# Antibody edits against a DsrE family protein

The target is a DsrE family protein from a Nitrospirota bacterium: MKNILLVIDGPPDGKTAEKLRMGVGLTLDDGNKVSALLIDEGVFTASGLAREDRPDRPAWYEIDKHLEIFGDLNIDLIAHEPSVRGRDLRLDRFGIRLAVDKEVSLLLENADIVIT

The starting antibody Fv, numbered sequentially along each chain: VH: DVQLQESGPSLVKPSQTLSLTCSVTGDSIKYQTYSWIRKFPGNRLEYMGYVRSSGNAYYNPSLKSRISITRDTSKNQYYLDLNSVTTEDTATYYCANYNGDYWGQGTLVTVSA VL: DIVLTQSPATLSVTPGNSVSLSCRASQSILISLHWYQQKSHESPRLLIKAAEILESGIPSRFSGSGSGTDFTLSINSVETEDFGMYFCQQNFNKPWTFGGGTKLEIK

Modelled complex:
Amino acid sequence: MKNILLVIDGPPDGKTAEKLRMGVGLTLDDGNKVSALLIDEGVFTASGLAREDRPDRPAWYEIDKHLEIFGDLNIDLIAHEPSVRGRDLRLDRFGIRLAVDKEVSLLLENADIVIT
Amino acid sequence: DVQLQESGPSLVKPSQTLSLTCSVTGDSIKYQTYSWIRKFPGNRLEYMGYVRSSGNAYYNPSLKSRISITRDTSKNQYYLDLNSVTTEDTATYYCANYNGDYWGQGTLVTVSA
Amino acid sequence: DIVLTQSPATLSVTPGNSVSLSCRASQSILISLHWYQQKSHESPRLLIKAAEILESGIPSRFSGSGSGTDFTLSINSVETEDFGMYFCQQNFNKPWTFGGGTKLEIK
Repeated sequence: MKNILLVIDGPPDGKTAEKLRMGVGLTLDDGNKVSALLIDEGVFTASGLAREDRPDRPAWYEIDKHLEIFGDLNIDLIAHEPSVRGRDLRLDRFGIRLAVDKEVSLLLENADIVIT
Repeated sequence: DVQLQESGPSLVKPSQTLSLTCSVTGDSIKYQTYSWIRKFPGNRLEYMGYVRSSGNAYYNPSLKSRISITRDTSKNQYYLDLNSVTTEDTATYYCANYNGDYWGQGTLVTVSA
Repeated sequence: DIVLTQSPATLSVTPGNSVSLSCRASQSILISLHWYQQKSHESPRLLIKAAEILESGIPSRFSGSGSGTDFTLSINSVETEDFGMYFCQQNFNKPWTFGGGTKLEIK
């Protein structure tokens, strides 16, 4: 079993959508446990705040769809608490767990594979 | 301030469906995830499941297909249905937000013939 | 399922003295361990998250420590308002689970 940690640190755009799709795909191998960490600008991915002024931004339906699939597949969805607090966001959406700095460090240390 | 309040019957007969309502004030449930937790006699707590902002739910495997958690965003309420109850389902039922910092007061439900 | 074992089951203390409550996990949960207080006829109240972080409004006489499988809740100079049940809870892996509780009572 490999612990795989996806790090989503950028805005809700096409690159973020590709990482989320990859995360779903990685669970097809029963030997993988996948978790996703939203940090820095990545916390906006799950905020429900649309960024509709960016023509290159993926349809946020695609991002929301993959986050819902994460819940159905028991992929842990984790948000960096200081990143959320510093942006005055509430991220109960999608069943997101908040993690403090020490917890984030341990998640990174204990992952077999970190995908950035 | 977010406040949660459970309501429903205090007595349910075996084999029936236990149905509870959680009313939420101070926040819209449309964008948040909310949970049901129960406390058995003898102080054992069980996390039952949650309903996400999409309306999709997660259920503790121990409850298998007996449980349904749903919501009505127009009333700002979410619901627990637990089917085919037995006396072992006698517990105090709590609603709470996903991260556990807001809880309702709890409602005792007794399953008895 | 991850089992959380709390000890002792009951802890009797004279107000003013200090106590420690133990929670042990059946496998490593890193620091994804949270402590709740529940007084008679009240709902659970979150005290400490992520093993050591005090919730807003919780008195500084409460503290938490530990990582991996062994966790401790400490209360320095217990006050009469502190008597009640204490539960640990993990959210590392689903299903999320609670410990069996420690009852803190007056000696």

Every structure and outcome here comes from computer prediction, with no experiment to confirm it.

## Heavy and light loops

Is glycine in place of heavy Gln32, in CDR-H1, predicted to strengthen or weaken the complex? Weaken it, so the starting design remains the template. Glutamine rests against target Asp92, while the variant finds no reliable pose, perhaps because glycine loosens the loop.

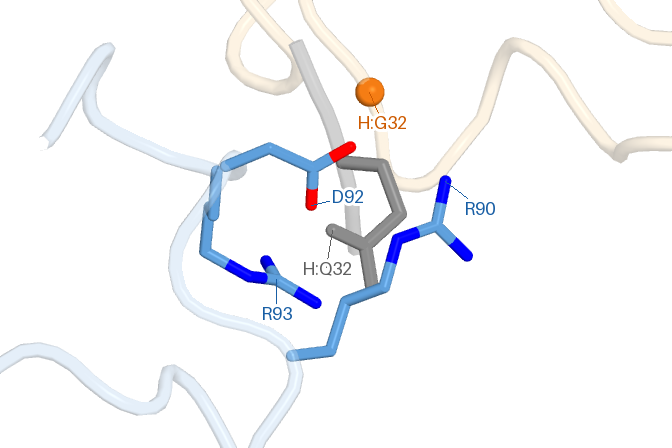
Glycine (orange) replaces heavy Gln32 (gray) near target Arg90, Asp92 and Arg93 (blue). Dashes in these pictures mark polar contacts in a single prediction; the discussion ignores those that don't recur across predictions.

What is the predicted effect on binding of threonine in place of heavy Asp101, in CDR-H3? A steep decline. The variant's placement becomes uncertain, although the aspartate has no steady target contact to lose. It may instead support the loop's shape.

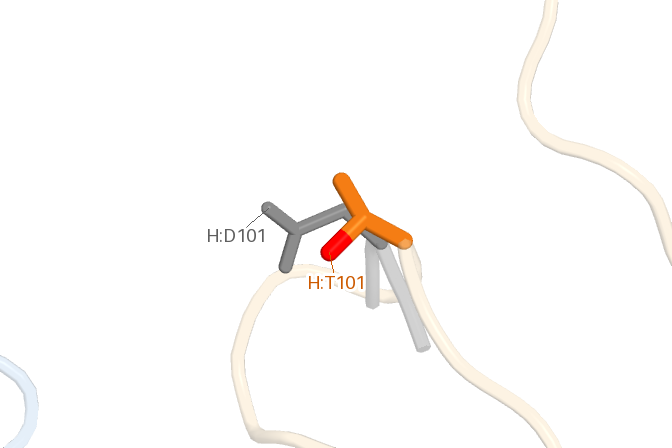
Threonine replaces heavy Asp101, overlaid on the template's pose, with no target residue nearby.

Would tyrosine in place of light Ser32, in CDR-L1, be expected to raise or lower binding? Lower it, most likely. Serine hydrogen-bonds to target Arg97 and Glu103. Tyrosine yields no dependable pose, and its ring may not fit between them.

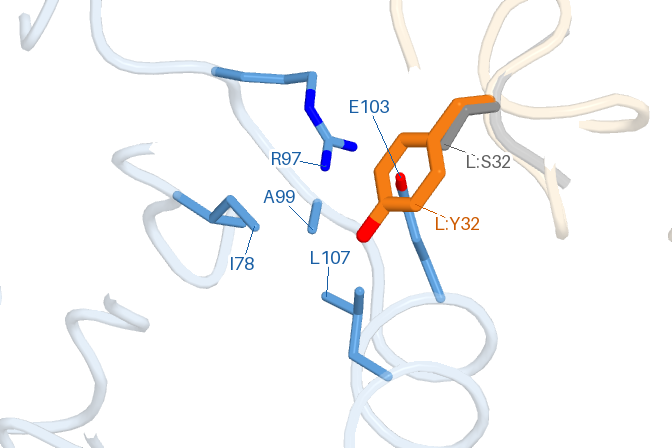
Tyrosine replaces light Ser32 near target Arg97 and Glu103, overlaid on the template's pose.

Do phenylalanine in place of heavy Arg52 and leucine in place of light Ile31 strengthen or weaken the modelled complex? They weaken it greatly, leaving the pose unresolved. The CDR-H2 arginine forms salt bridges with target Glu68 and Asp72, which phenylalanine cannot make. The isoleucine lies against target Lys102, Glu103 and Leu106. Either edit could be responsible.

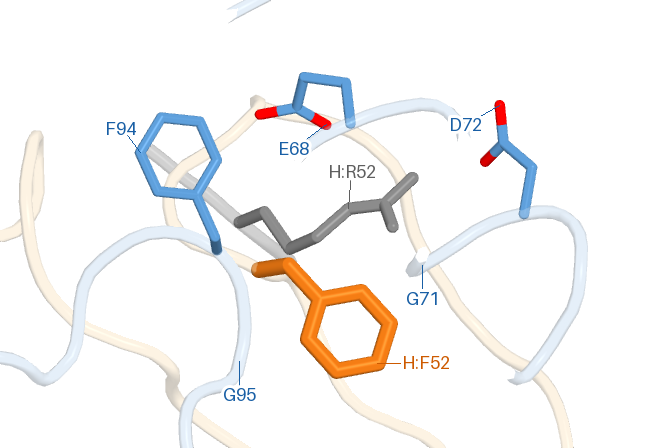
Phenylalanine replaces heavy Arg52 near target Glu68 and Asp72, overlaid on the template's pose.

## CDR-H2 beside target Arg93

What is the predicted consequence of alanine in place of heavy Ser53? Improvement, and this variant becomes the template. Both residues touch target Arg93, but alanine adds a backbone-to-backbone hydrogen bond with it. Dropping the hydroxyl may let the main chains sit closer.

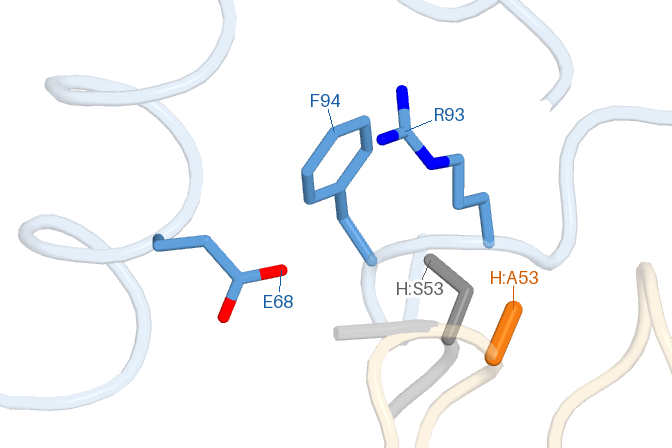
Alanine replaces heavy Ser53 near target Arg93 and Phe94.

Should tryptophan in place of heavy Ala53 raise or lower predicted binding? Lower it sharply. Alanine's close fit with target Arg93 gives way to an uncertain pose. Taken with serine's result, this suggests there is little room here.

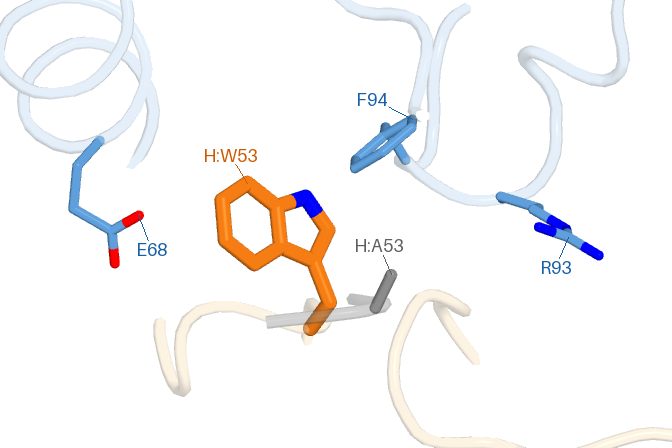
Tryptophan replaces heavy Ala53 near target Glu68, Arg93 and Phe94.

## The CDR1 loops

Does valine in place of light Ile31 strengthen or weaken the computed complex? It weakens it badly, and no trustworthy pose emerges. Valine is just one carbon smaller, so the fit against target Lys102, Glu103 and Leu106 may depend on isoleucine's exact shape.

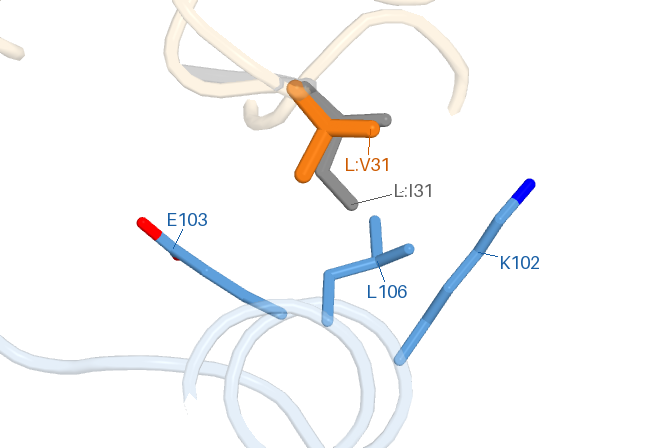
Valine replaces light Ile31 near target Lys102, Glu103 and Leu106, overlaid on the template's pose.

What predicted effect does glycine in place of heavy Gln32 have on this template? Essentially none, and it is not kept. Glutamine's contact with target Asp92 dwindles to a graze, but heavy Tyr31 now leans on target Arg90, possibly compensating.

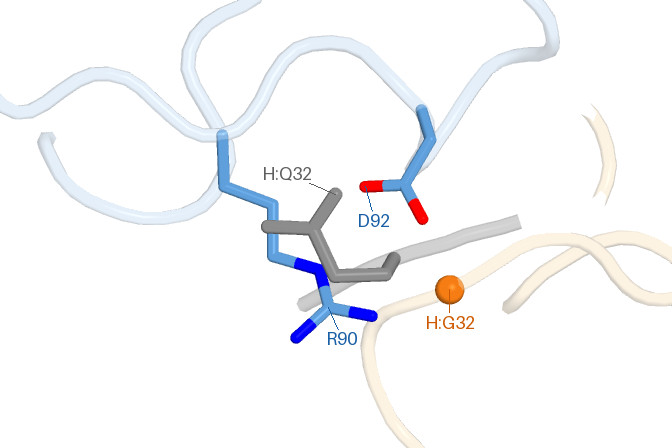
Glycine replaces heavy Gln32 near target Arg90 and Asp92.

Would aspartate in place of heavy Tyr31 be expected to raise or lower binding? Raise it, giving a new template. Tyrosine only brushes target Asp92 and Arg93. Aspartate forms a salt bridge and a backbone hydrogen bond with Arg93, and heavy Thr33 also bonds to that arginine's backbone. A short acid seems to suit this positively charged neighbor.

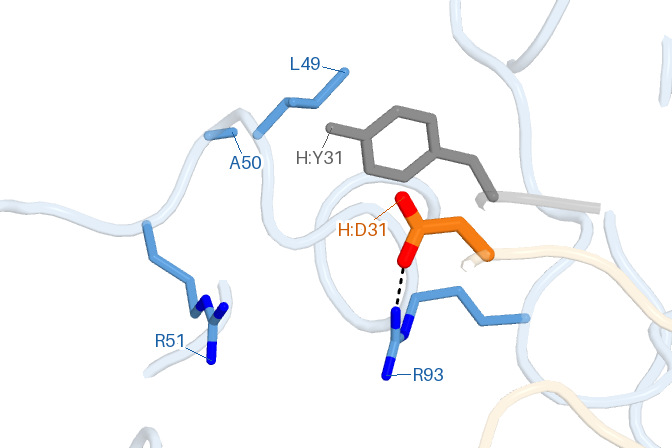
Aspartate replaces heavy Tyr31 near target Arg51 and Arg93.

Is aspartate in place of light Ser32 predicted to strengthen or weaken the complex? Weaken it substantially. Serine's hydrogen bonds to target Arg97 and Glu103 are traded for a salt bridge with Arg97, but the new charge sits near target Asp76. The pose shifts and CDR-H1 loses hydrogen bonds. Among these mixed charges, a small neutral residue appears to fit best.

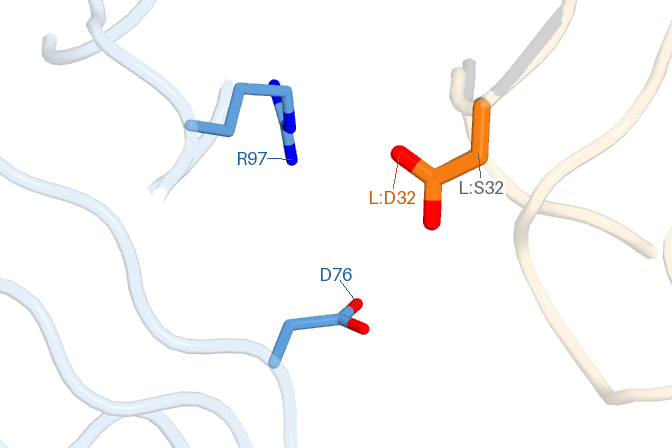
Aspartate replaces light Ser32 near target Asp76 and Arg97, with the template overlaid on the new pose.

## Charged and polar contacts

What is the computed consequence of glutamine in place of heavy Asp27, with tryptophan in place of heavy Arg52? A large decline. Position 27 loses its salt bridge with target Arg90. Tryptophan still touches target Gly71 but forfeits the bridges to Glu68 and Asp72. Both variants lacking Arg52 fare poorly, though neither isolates it.

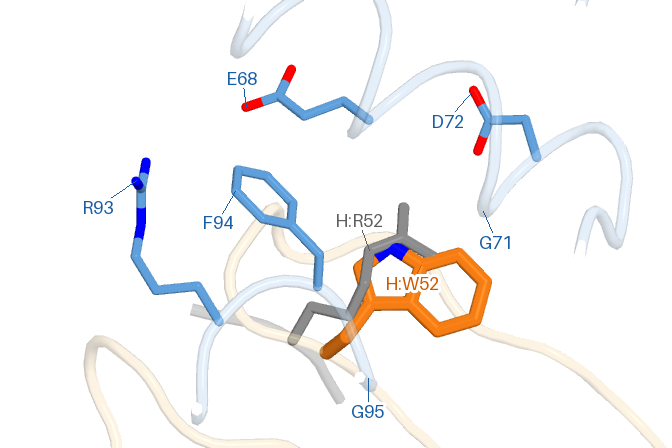
Tryptophan replaces heavy Arg52 near target Glu68, Gly71 and Asp72.

Would tryptophan in place of heavy Asp27, with glutamine in place of light Asn93 in CDR-L3, be expected to raise or lower binding? Raise it, and both edits join the template. The salt bridge to target Arg90 and the hydrogen bond to target Lys33 disappear, and neither newcomer makes steady contact. Instead, heavy Asp31 moves to target Leu91 and the Asp92 backbone, while heavy Gln32 bonds to target Arg90's backbone. This resettling of CDR-H1 may explain the gain, but neither edit can be credited alone.

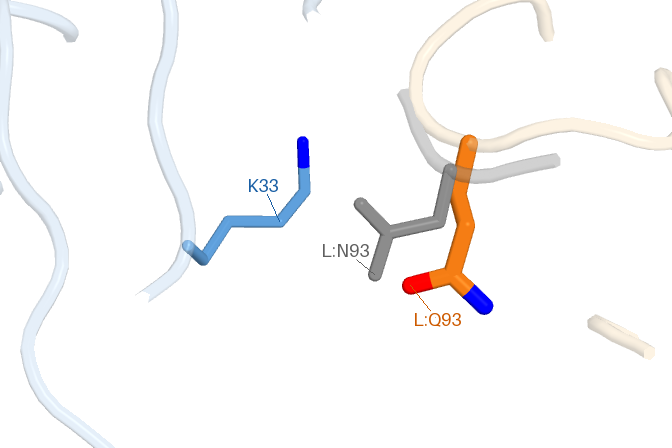
Glutamine replaces light Asn93 near target Lys33.

## CDR-H3 and its neighbors

Does tyrosine in place of heavy Asn99 strengthen or weaken the modelled complex? It weakens it severely. Tyrosine keeps asparagine's hydrogen bond to the target Ile96 backbone and adds contact with target Asp92 and Leu98. However, heavy Asp31 and Gln32 lose their bonds to the target's backbone, suggesting that the ring displaces CDR-H1.

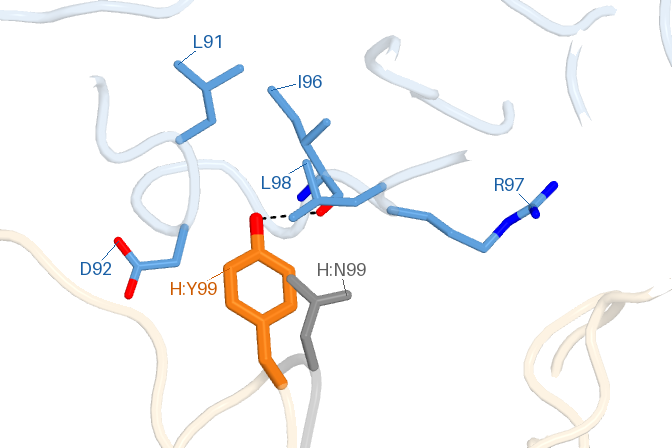
Tyrosine replaces heavy Asn99 near target Asp92, Ile96 and Leu98.

What is the predicted effect of glycine in place of heavy Gln32 in this setting? A decline. The hydrogen bond to target Arg90's backbone goes, and heavy Asp31 slips from target Leu91 and Asp92 back to Arg93. Glutamine's value evidently depends on its surroundings.

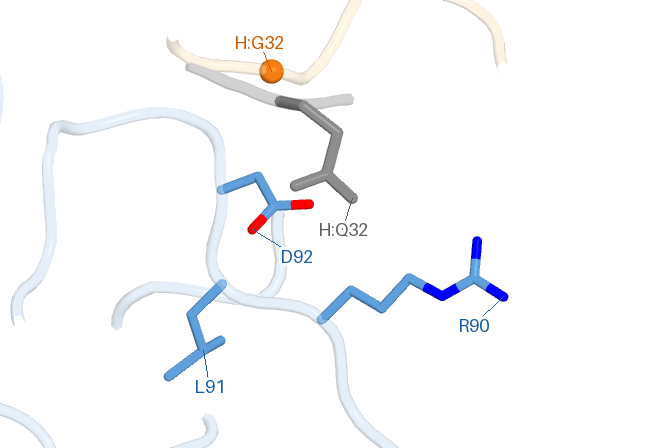
Glycine replaces heavy Gln32 near target Arg90, Leu91 and Asp92.

Should phenylalanine in place of heavy Tyr98, with tyrosine in place of heavy Asn99, raise or lower predicted binding? Lower it. Phenylalanine preserves the contact with target Gly95 and Ile96, while Tyr99 again reaches target Asp92 and Leu98 as CDR-H1 loses bonds. The drop is milder than with Tyr99 alone, for reasons the contacts leave unclear.

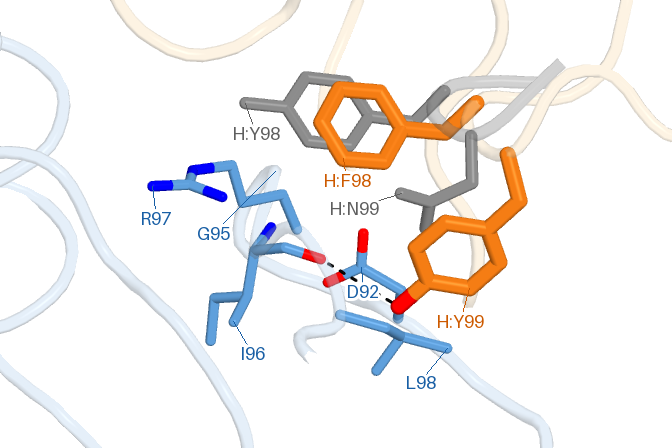
Phenylalanine and tyrosine replace heavy Tyr98 and Asn99 near target Gly95, Ile96 and Leu98.

Are isoleucine in place of heavy Tyr98 and leucine in place of light Phe92 predicted to strengthen or weaken the complex? Weaken it considerably. Isoleucine keeps tyrosine's contact with target Gly95 but misses Ile96, and CDR-H1 again loses bonds. Leucine, like phenylalanine, only skims the target. The lost heavy-chain ring is a plausible cause, though the edits cannot be separated.

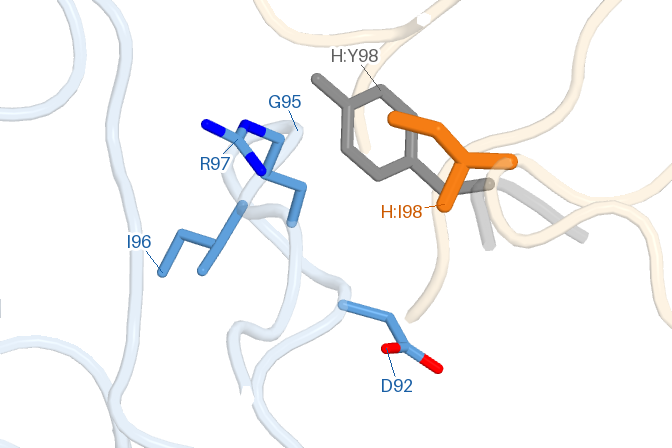
Isoleucine replaces heavy Tyr98 near target Gly95 and Ile96.

## What this target wants

The best design carries heavy Trp27, Asp31 and Ala53 and light Gln93. It has a confidently modelled interface and is predicted to bind far better than the start: VH: DVQLQESGPSLVKPSQTLSLTCSVTGWSIKDQTYSWIRKFPGNRLEYMGYVRASGNAYYNPSLKSRISITRDTSKNQYYLDLNSVTTEDTATYYCANYNGDYWGQGTLVTVSA VL: DIVLTQSPATLSVTPGNSVSLSCRASQSILISLHWYQQKSHESPRLLIKAAEILESGIPSRFSGSGSGTDFTLSINSVETEDFGMYFCQQNFQKPWTFGGGTKLEIK

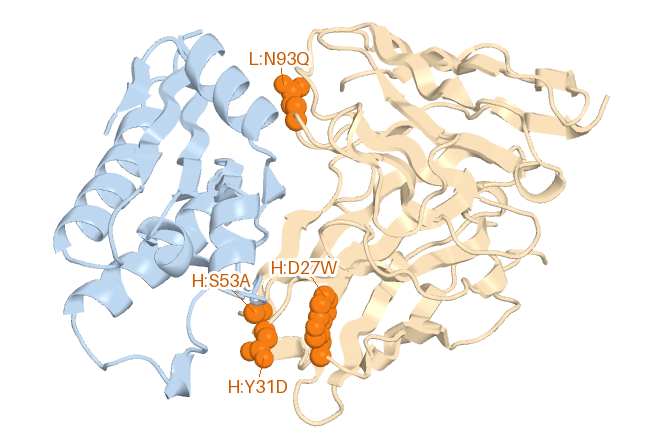
The final complex, with the target pale blue, the binder pale orange and the changed side chains as orange spheres.

The predictions favor close hydrogen bonding to the backbone of the target stretch from Arg90 to Ile96, supplied by heavy Asp31, Gln32, Thr33, Ala53 and Asn99. They prefer a short acid at heavy 31, a tiny side chain at 53 and a compact polar one at 99. They also appear to favor a positive charge at heavy 52, facing target Glu68 and Asp72, and an aromatic ring at heavy 98, over target Gly95 and Ile96.

On the light chain, they favor isoleucine at 31, against the target helix bearing Leu106, and small, neutral serine at 32, between target Arg97 and Glu103.

The modelled results argue against bulky rings at heavy 53, heavy 99 or light 32, an acid at light 32, valine at light 31 and glycine at heavy 32. They also favor keeping heavy Asp101, even though it makes no steady contact with the target.